Designing a minibinder against a PTS EIIA type-2 domain

The target is a PTS EIIA type-2 domain-containing protein from Pseudomonadota: MIRLSTRLVEGAVAADLICSGKSDLLAQLSVIAAENYFVDADAVLDGMVERERLGPTGFGGGTAIPHCKVSGIDMPVAVFVRLSKSVPYDAVDDEPVDLVCALISPAQDGASHLRALAEVSRLFRDEKFRAQLRGAADSSAMYAVLTFSEERDAA

The starting design is a 91-residue minibinder: DDDEEEAQRLIRRLRRILRKLRRLYRDGDDDDNGEKASKYREEFEEILDEIVEMLEENEELQEFIDADFEDIIMQFYYYIDVVLNRLEDEQ

Folding the sequences together gives this model.
Amino acid sequence: MIRLSTRLVEGAVAADLICSGKSDLLAQLSVIAAENYFVDADAVLDGMVERERLGPTGFGGGTAIPHCKVSGIDMPVAVFVRLSKSVPYDAVDDEPVDLVCALISPAQDGASHLRALAEVSRLFRDEKFRAQLRGAADSSAMYAVLTFSEERDAA
Amino acid sequence: DDDEEEAQRLIRRLRRILRKLRRLYRDGDDDDNGEKASKYREEFEEILDEIVEMLEENEELQEFIDADFEDIIMQFYYYIDVVLNRLEDEQ
């Protein structure tokens, strides 16, 4: 269990995911979310695609935070992946993306959504944190990095 | 509706802080960039906390959480890190 406003289970963390591009990435994220949380894959995918149409969710530094709001959950949940190869994402700095945190929030709880979005943004801005994720041997190592860093952000 | 006006005012202040930060990023090095960036971060986070507290108390304010507002948050944290790393490299 994480101490941030966002739930992250180990099954929702994937290392070296193979994606052919942004559309494939969003589709794979939605499937992983549905496999690990009580969310509908089509609703998650549609929500993330619709959000991307309003403006790309590339954060920078090779990272992206695709997100959406769905009904049926009571707190934000996350899917965290490292890609085997970077994909183009139209991020702020025009760098391709290899670290992705999909943030899926309850439609009726904007406060929790903002807290979660800010928390993920603070994690991704940390160059050392990104390097730890990139250097992790597998998804279990990534999960350990992600759950340890929650204490840093909480302080 | 007073809450709506206050939320809008706070969001406009966040947008203004982001513009000032992006100006620091664009215009390059200045002797007091570190002091300015630290003040912008402090002010931004205080205002964001206030907005979050308002949302916890008043569900009608949910409509103010749109893509533009989300972009303010993400861009702020991205640019603040770039500016601060630039200053560390100078030290």
């Amino acid at each position: 269990m994480i101490r941030l406003s966002t739930r992250l289970v180990e099954g929702a963390v994937a290392a070296d995911l193979i994606c052919s591009g942004k559309s494939d990435l969003l589709a794979q994220l939605s499937v992983i979310a549905a496999e690990n949380y009580f969310v509908d894959a089509d609703a998650v995918l549609d929500g993330m695609v619709e959000r991307e149409r309003l403006g790309p969710t590339g954060f920078g530094g090779g990272t992206a935070i695709p997100h959406c709001k769905v009904s049926g959950i009571d707190m934000p949940v996350a899917v965290f992946v490292r890609l085997s190869k970077s994909v183009p994402y139209d991020a702020v700095d025009d760098e391709p993306v290899d670290l992705v945190c999909a943030l899926i929030s309850p439609a009726q709880d904007g406060a929790s959504h903002l807290r979660a979005l800010a928390e993920v943004s603070r994690l991704f801005r940390d160059e050392k944190f990104r390097a730890q994720l990139r250097g992790a041997a597998d998804s279990s190592a990534m999960y350990a990095v992600l759950t340890f860093s929650e204490e840093r952000d909480a302080a | 509706d007073d809450d709506e006006e206050e939320a809008q005012r706070l969001i406009r202040r966040l947008r203004r802080i982001l513009r000032k930060l992006r100006r620091l990023y664009r215009d390059g090095d200045d002797d007091d960039n570190g002091e300015k960036a630290s003040k912008y971060r402090e002010e931004f986070e205080e205002i964001l906390d206030e907005i979050v507290e308002m949302l916890e108390e008043n569900e009608e304010l949910q409509e103010f959480i749109d893509a533009d507002f989300e972009d303010i948050i993400m861009q702020f944290y991205y640019y603040i890190d770039v500016v601060l790393n630039r200053l560390e490299d100078e030290q």

The site combines a target helix running from Gly110 through Leu114 and Leu117 to Arg125 with nearby Arg51, His67 and loops around Phe59 and Asp93. The binder meets it mainly through its second and fourth helices. All structures and binding effects here come from computation, not experiment. Every change is to the binder, and the starting design is our first lead.

1. What happens with Phe69Tyr, Met74Leu and Tyr77Gly? Computed binding goes down sharply. Binder Tyr77 lies against target Phe59, Ala118, Ser121, Arg122 and Arg125 and hydrogen-bonds to Arg122; glycine gives up nearly all of this, probably the main cost. Leu74 also loses methionine's contact with target His67 and Leu117.

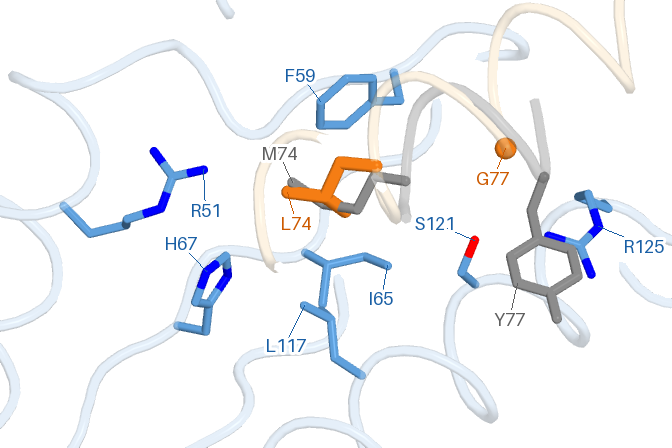
Met74Leu and Tyr77Gly near target Phe59, His67 and Arg125, with old side chains gray, new ones orange and target residues blue. Dashes in these pictures mark polar contacts in a single prediction; the text counts only contacts that most of the models share.

2. How do Glu45Asp, Ala67Lys, Asp81Pro and Asn85Arg fare? This candidate is a much poorer predicted binder, although Arg85 gains a salt bridge to target Glu127. Lys67 keeps alanine's contacts but brings positive charge beside target Arg51, and proline may distort the fourth helix. Either could outweigh the gain.

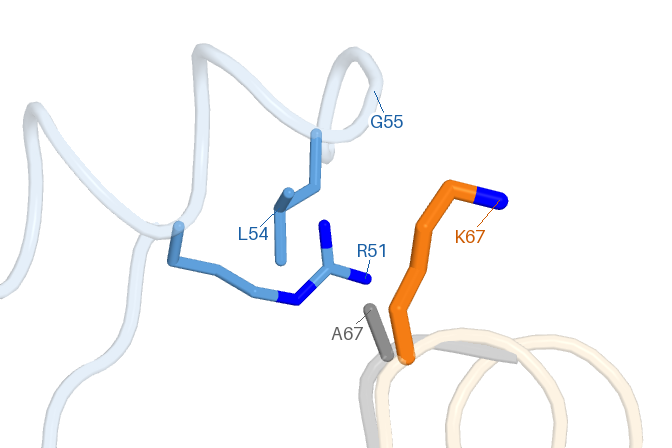
Ala67Lys with target Arg51, Leu54 and Gly55.

3. What about Gln62Tyr, Tyr77Asp and Tyr78Val? They are predicted to impair binding severely, and the binder cannot be placed reliably. In the current lead, Gln62 hydrogen-bonds to the backbone of target Gly110, while Tyr78 covers target Phe59, Gly60 and Val92 and hydrogen-bonds to Asp93. Removing both neighbouring rings plausibly costs too much contact surface.

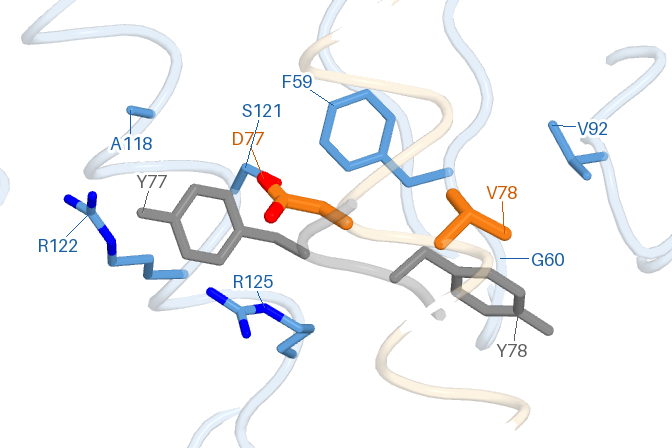
Tyr77Asp and Tyr78Val with target Phe59, Val92 and Arg122.

4. Where do Val52Tyr, Phe69Val and Glu70Gln take us? They are expected to reduce affinity. Binder Glu70 forms a salt bridge with target Arg51 and hydrogen bonds with His67 and His113. Glutamine still bonds to these partners but lacks the charge, which may matter. Tyr52 also loses target Ala111, while Val69 still touches Leu114.

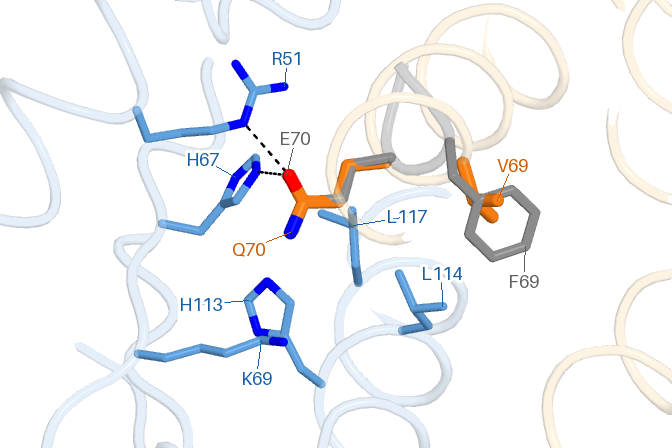
Glu70Gln and Phe69Val with target Arg51, His67, His113 and Leu114.

5. What follows from Val52Ile, Leu55Val and Gln62Asn? Computed binding goes up, and this candidate becomes the current lead. Ile52 keeps target Ala111, Leu114 and Arg115 with a slightly larger side chain, and Val55 trades target Leu114 for Gly110. Asn62 hydrogen-bonds to the target backbone at Gln108 as well as Gly110. Together they seem to fit the start of the target helix more snugly.

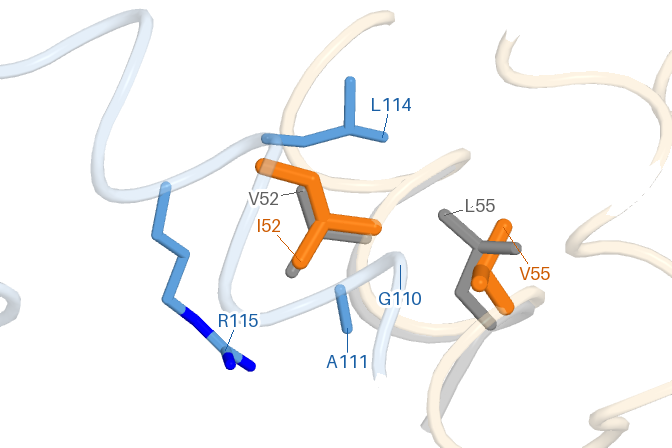
Val52Ile and Leu55Val with target Gly110, Ala111, Leu114 and Arg115.

6. Now, what of Val55Ile, Glu56Asp, Glu70Phe and Ile73Arg? The result is a far poorer predicted binder, with no dependable placement. Phenylalanine cannot reproduce Glu70's polar bonds, and arginine puts a charge where isoleucine meets target Ala118. The shorter Asp56 might also strain the salt bridge to target Arg115.

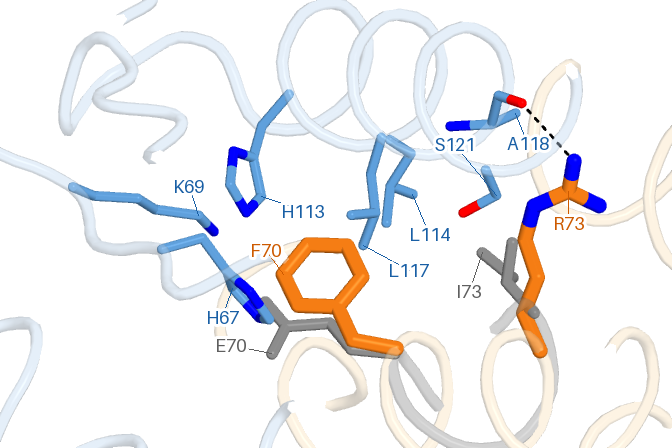
Glu70Phe and Ile73Arg with target His67, His113 and Ala118.

7. What do Glu45Gln, Val55Lys, Glu70Ala and Tyr78Arg do? They are expected to reduce affinity greatly. Ala70 only grazes the target, its salt bridge and hydrogen bonds gone, and binder Ile65 loses its backbone hydrogen bond to target Lys69. Arg78 pairs with target Asp93, and binder Asp66 with target Lys69, but these bridges apparently cannot compensate.

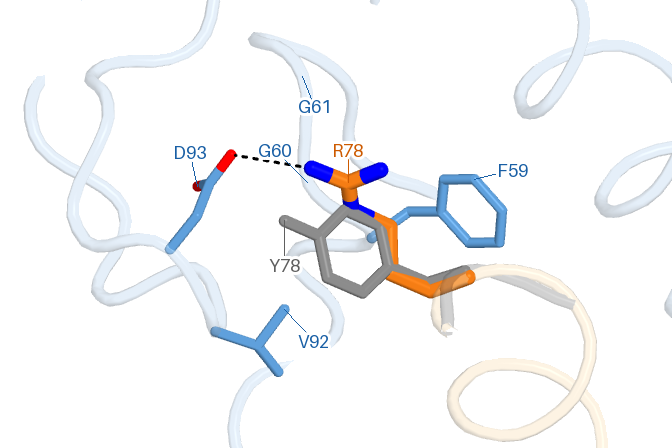
Tyr78Arg with target Phe59, Gly60, Val92 and Asp93.

8. Suppose we try Ile52Glu, Glu70Trp and Met74Tyr? Computed binding goes down steeply, and no trustworthy arrangement emerges. Glutamate puts charge on a largely nonpolar contact with target Ala111 and Leu114. The new rings may crowd the area around target His67 and Leu117, where the current lead has flexible side chains.

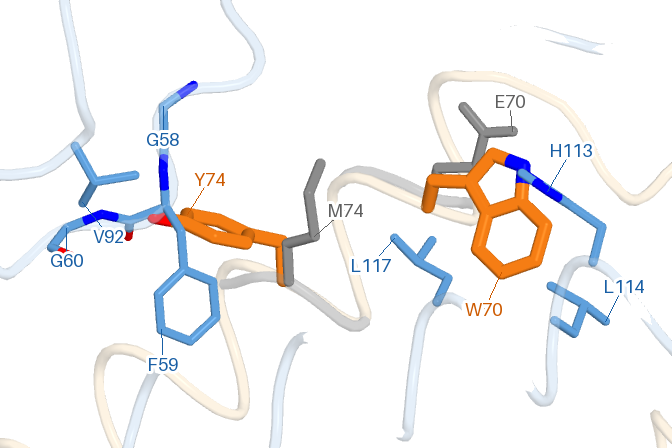
Met74Tyr and Glu70Trp, laid onto the earlier design's pose, with target Phe59, His113 and Leu117.

9. How about Ile52Leu, Glu70Leu, Tyr77Trp and Tyr79Leu? These are predicted to impair binding heavily. Leu70 rests against target His113, Leu114 and Leu117 without any of glutamate's polar bonds. Trp77, despite its size, keeps only target Arg125, and Leu52 loses target Arg115. Nonpolar bulk seems a poor substitute for specific fit.

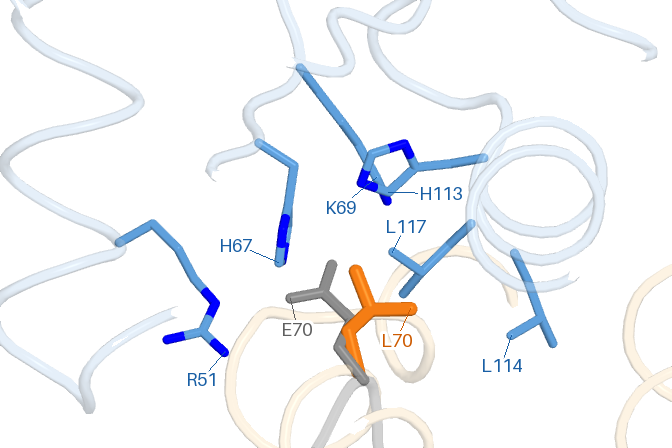
Glu70Leu with target Arg51, His113, Leu114 and Leu117.

10. What comes of Leu48Met, Glu70Lys, Ile73Leu and Tyr77Phe? We get a much poorer predicted binder, which shifts on the target. Lys70 still hydrogen-bonds to target His113 but probably repels Arg51. Phe77, lacking the hydroxyl, loses the hydrogen bond to target Arg122, and binder Asn62 lets go of the target backbone.

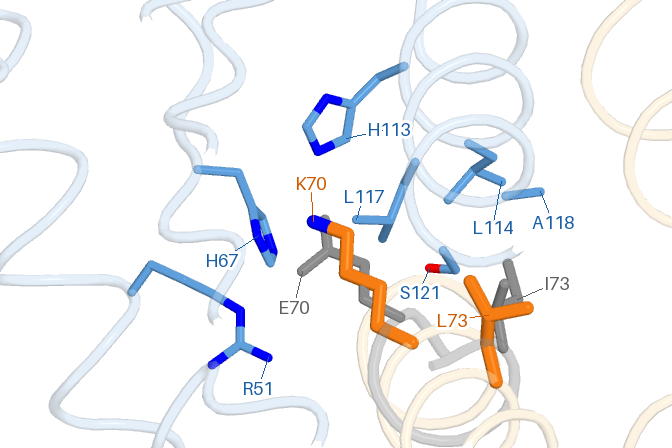
Glu70Lys and Ile73Leu with target Arg51, His113 and Ala118.

11. And Asp29Ala, Arg41Gln, Ile65Val and Tyr78Arg? Computed binding is essentially unchanged, so the current lead stays. Positions 29 and 41 have little or no target contact, and Val65 preserves isoleucine's contacts. Arg78 lies against target Phe59 and Val92, hydrogen-bonds to the Phe59 backbone and forms a salt bridge with Asp93. This suggests that candidate 7 suffered mainly from its other changes.

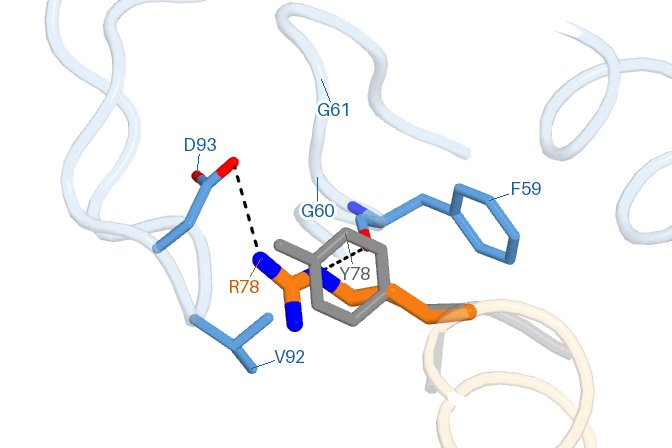
Tyr78Arg with target Phe59, Val92 and Asp93.

12. What is the effect of Glu45Asp, Ala67Gln, Phe69Tyr and Glu70Met? A large reduction in affinity is expected. Met70 touches target His113, Leu114 and Leu117 but makes no polar bonds, and Gln67 loses alanine's contact with target Arg51 and Leu54. A new salt bridge from Asp45 to target Arg122 appears insufficient to offset this.

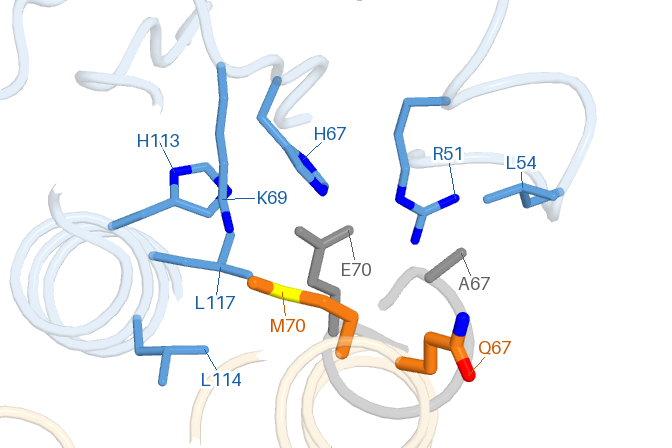
Glu70Met and Ala67Gln with target Arg51, Leu54 and His113.

13. Where do Asn62Ser, Ile65Val, Glu70Arg and Ile73Val leave us? Computed binding goes far down. Arg70 sets positive charge near target Arg51, and binder Ala67 loses Arg51 and Leu54. Ser62 drops the hydrogen bonds to the target backbone, and Val73 no longer reaches target Ala118. Val65 loses its hold too, probably as a consequence, since it keeps its contacts in candidate 11.

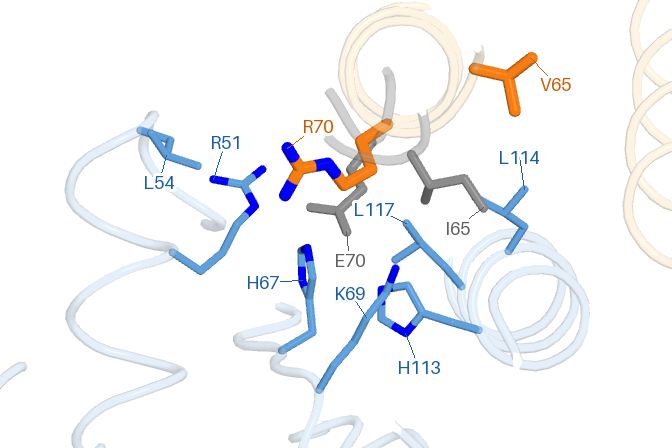
Glu70Arg and Ile65Val with target Arg51, Lys69 and Leu114.

14. What about Leu48Tyr, Ile52Met and Ile65Ser? This trio is predicted to impair binding. Met52 keeps isoleucine's partners, and Tyr48 only brushes the target. Ser65 hydrogen-bonds to target Lys69 but gives up Gly110 and Leu114, while binder Asn62 rearranges its bonds. Lost nonpolar packing is a plausible cause.

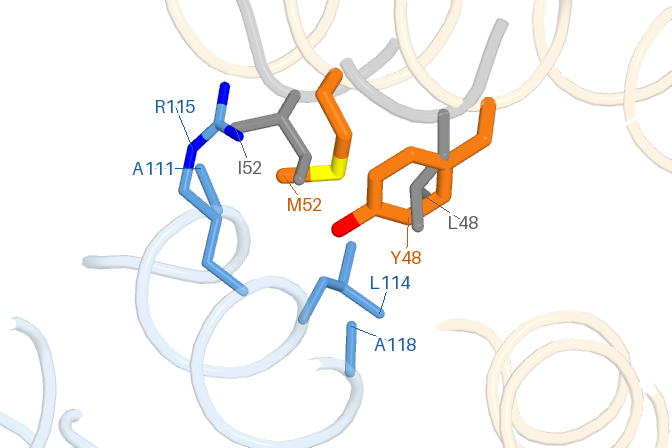
Ile52Met and Leu48Tyr with target Ala111, Leu114, Arg115 and Ala118.

15. How do Ile65Val, Ile80Leu, Asp81Gly and Glu88Ala perform? They are expected to enhance affinity, making this the current lead. Val65 keeps target Lys69, Gly110 and Leu114. Leu80 settles against target Arg125 as Gly81 largely withdraws, and binder Asn85 gains contact with target Glu127; Ala88 stays off the interface. Since Val65 brings no gain in candidate 11, the repacking near target Arg125 may be responsible.

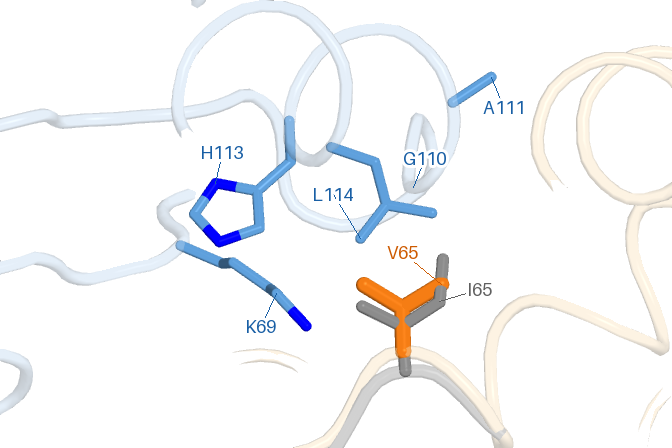
Ile65Val with target Lys69, Gly110 and Leu114.

Candidate 15 is the best design overall, a better predicted binder than the start, with a confidently modelled interface. It carries Val52Ile, Leu55Val, Gln62Asn, Ile65Val, Ile80Leu, Asp81Gly and Glu88Ala: DDDEEEAQRLIRRLRRILRKLRRLYRDGDDDDNGEKASKYREEFEEILDEIIEMVEENEELNEFVDADFEDIIMQFYYYLGVVLNRLADEQ

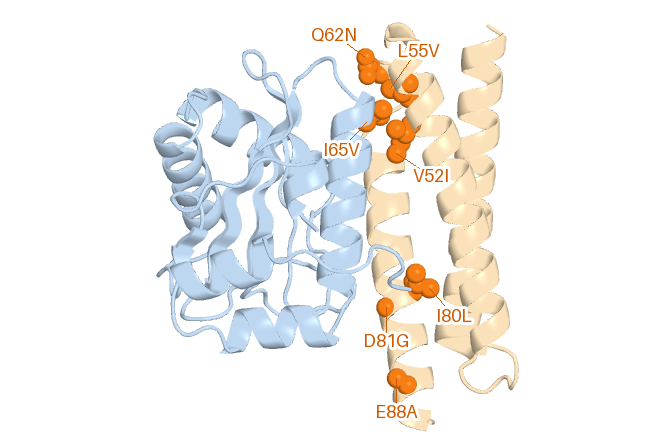
The final complex, target pale blue and binder pale orange, with side chains that differ from the start as orange spheres.

So what does this target want? The changes always come in groups, so any single position's role is an inference. The predictions favor glutamate at binder position 70, facing target Arg51, Lys69, His67 and His113, and tyrosine at 77, spanning target Phe59 to Arg125 and hydrogen-bonding to Arg122. Every candidate replacing either is a poorer predicted binder.

Along the target helix, the predictions favor branched nonpolar side chains: binder Ile52, Val55, Val65, Ile73 and Leu80. Binder Asn62 bonds to the target backbone, Glu56 pairs with target Arg115, and flexible Met74 lies against target His67 and Leu117. Position 78 appears to accept tyrosine or arginine, both able to cover target Phe59 and bond to Asp93.

They argue against positive charge near target Arg51, larger residues in place of binder Ala67, bulky rings at 70 and 74, proline in the fourth helix, and trading the central polar bonds for peripheral salt bridges.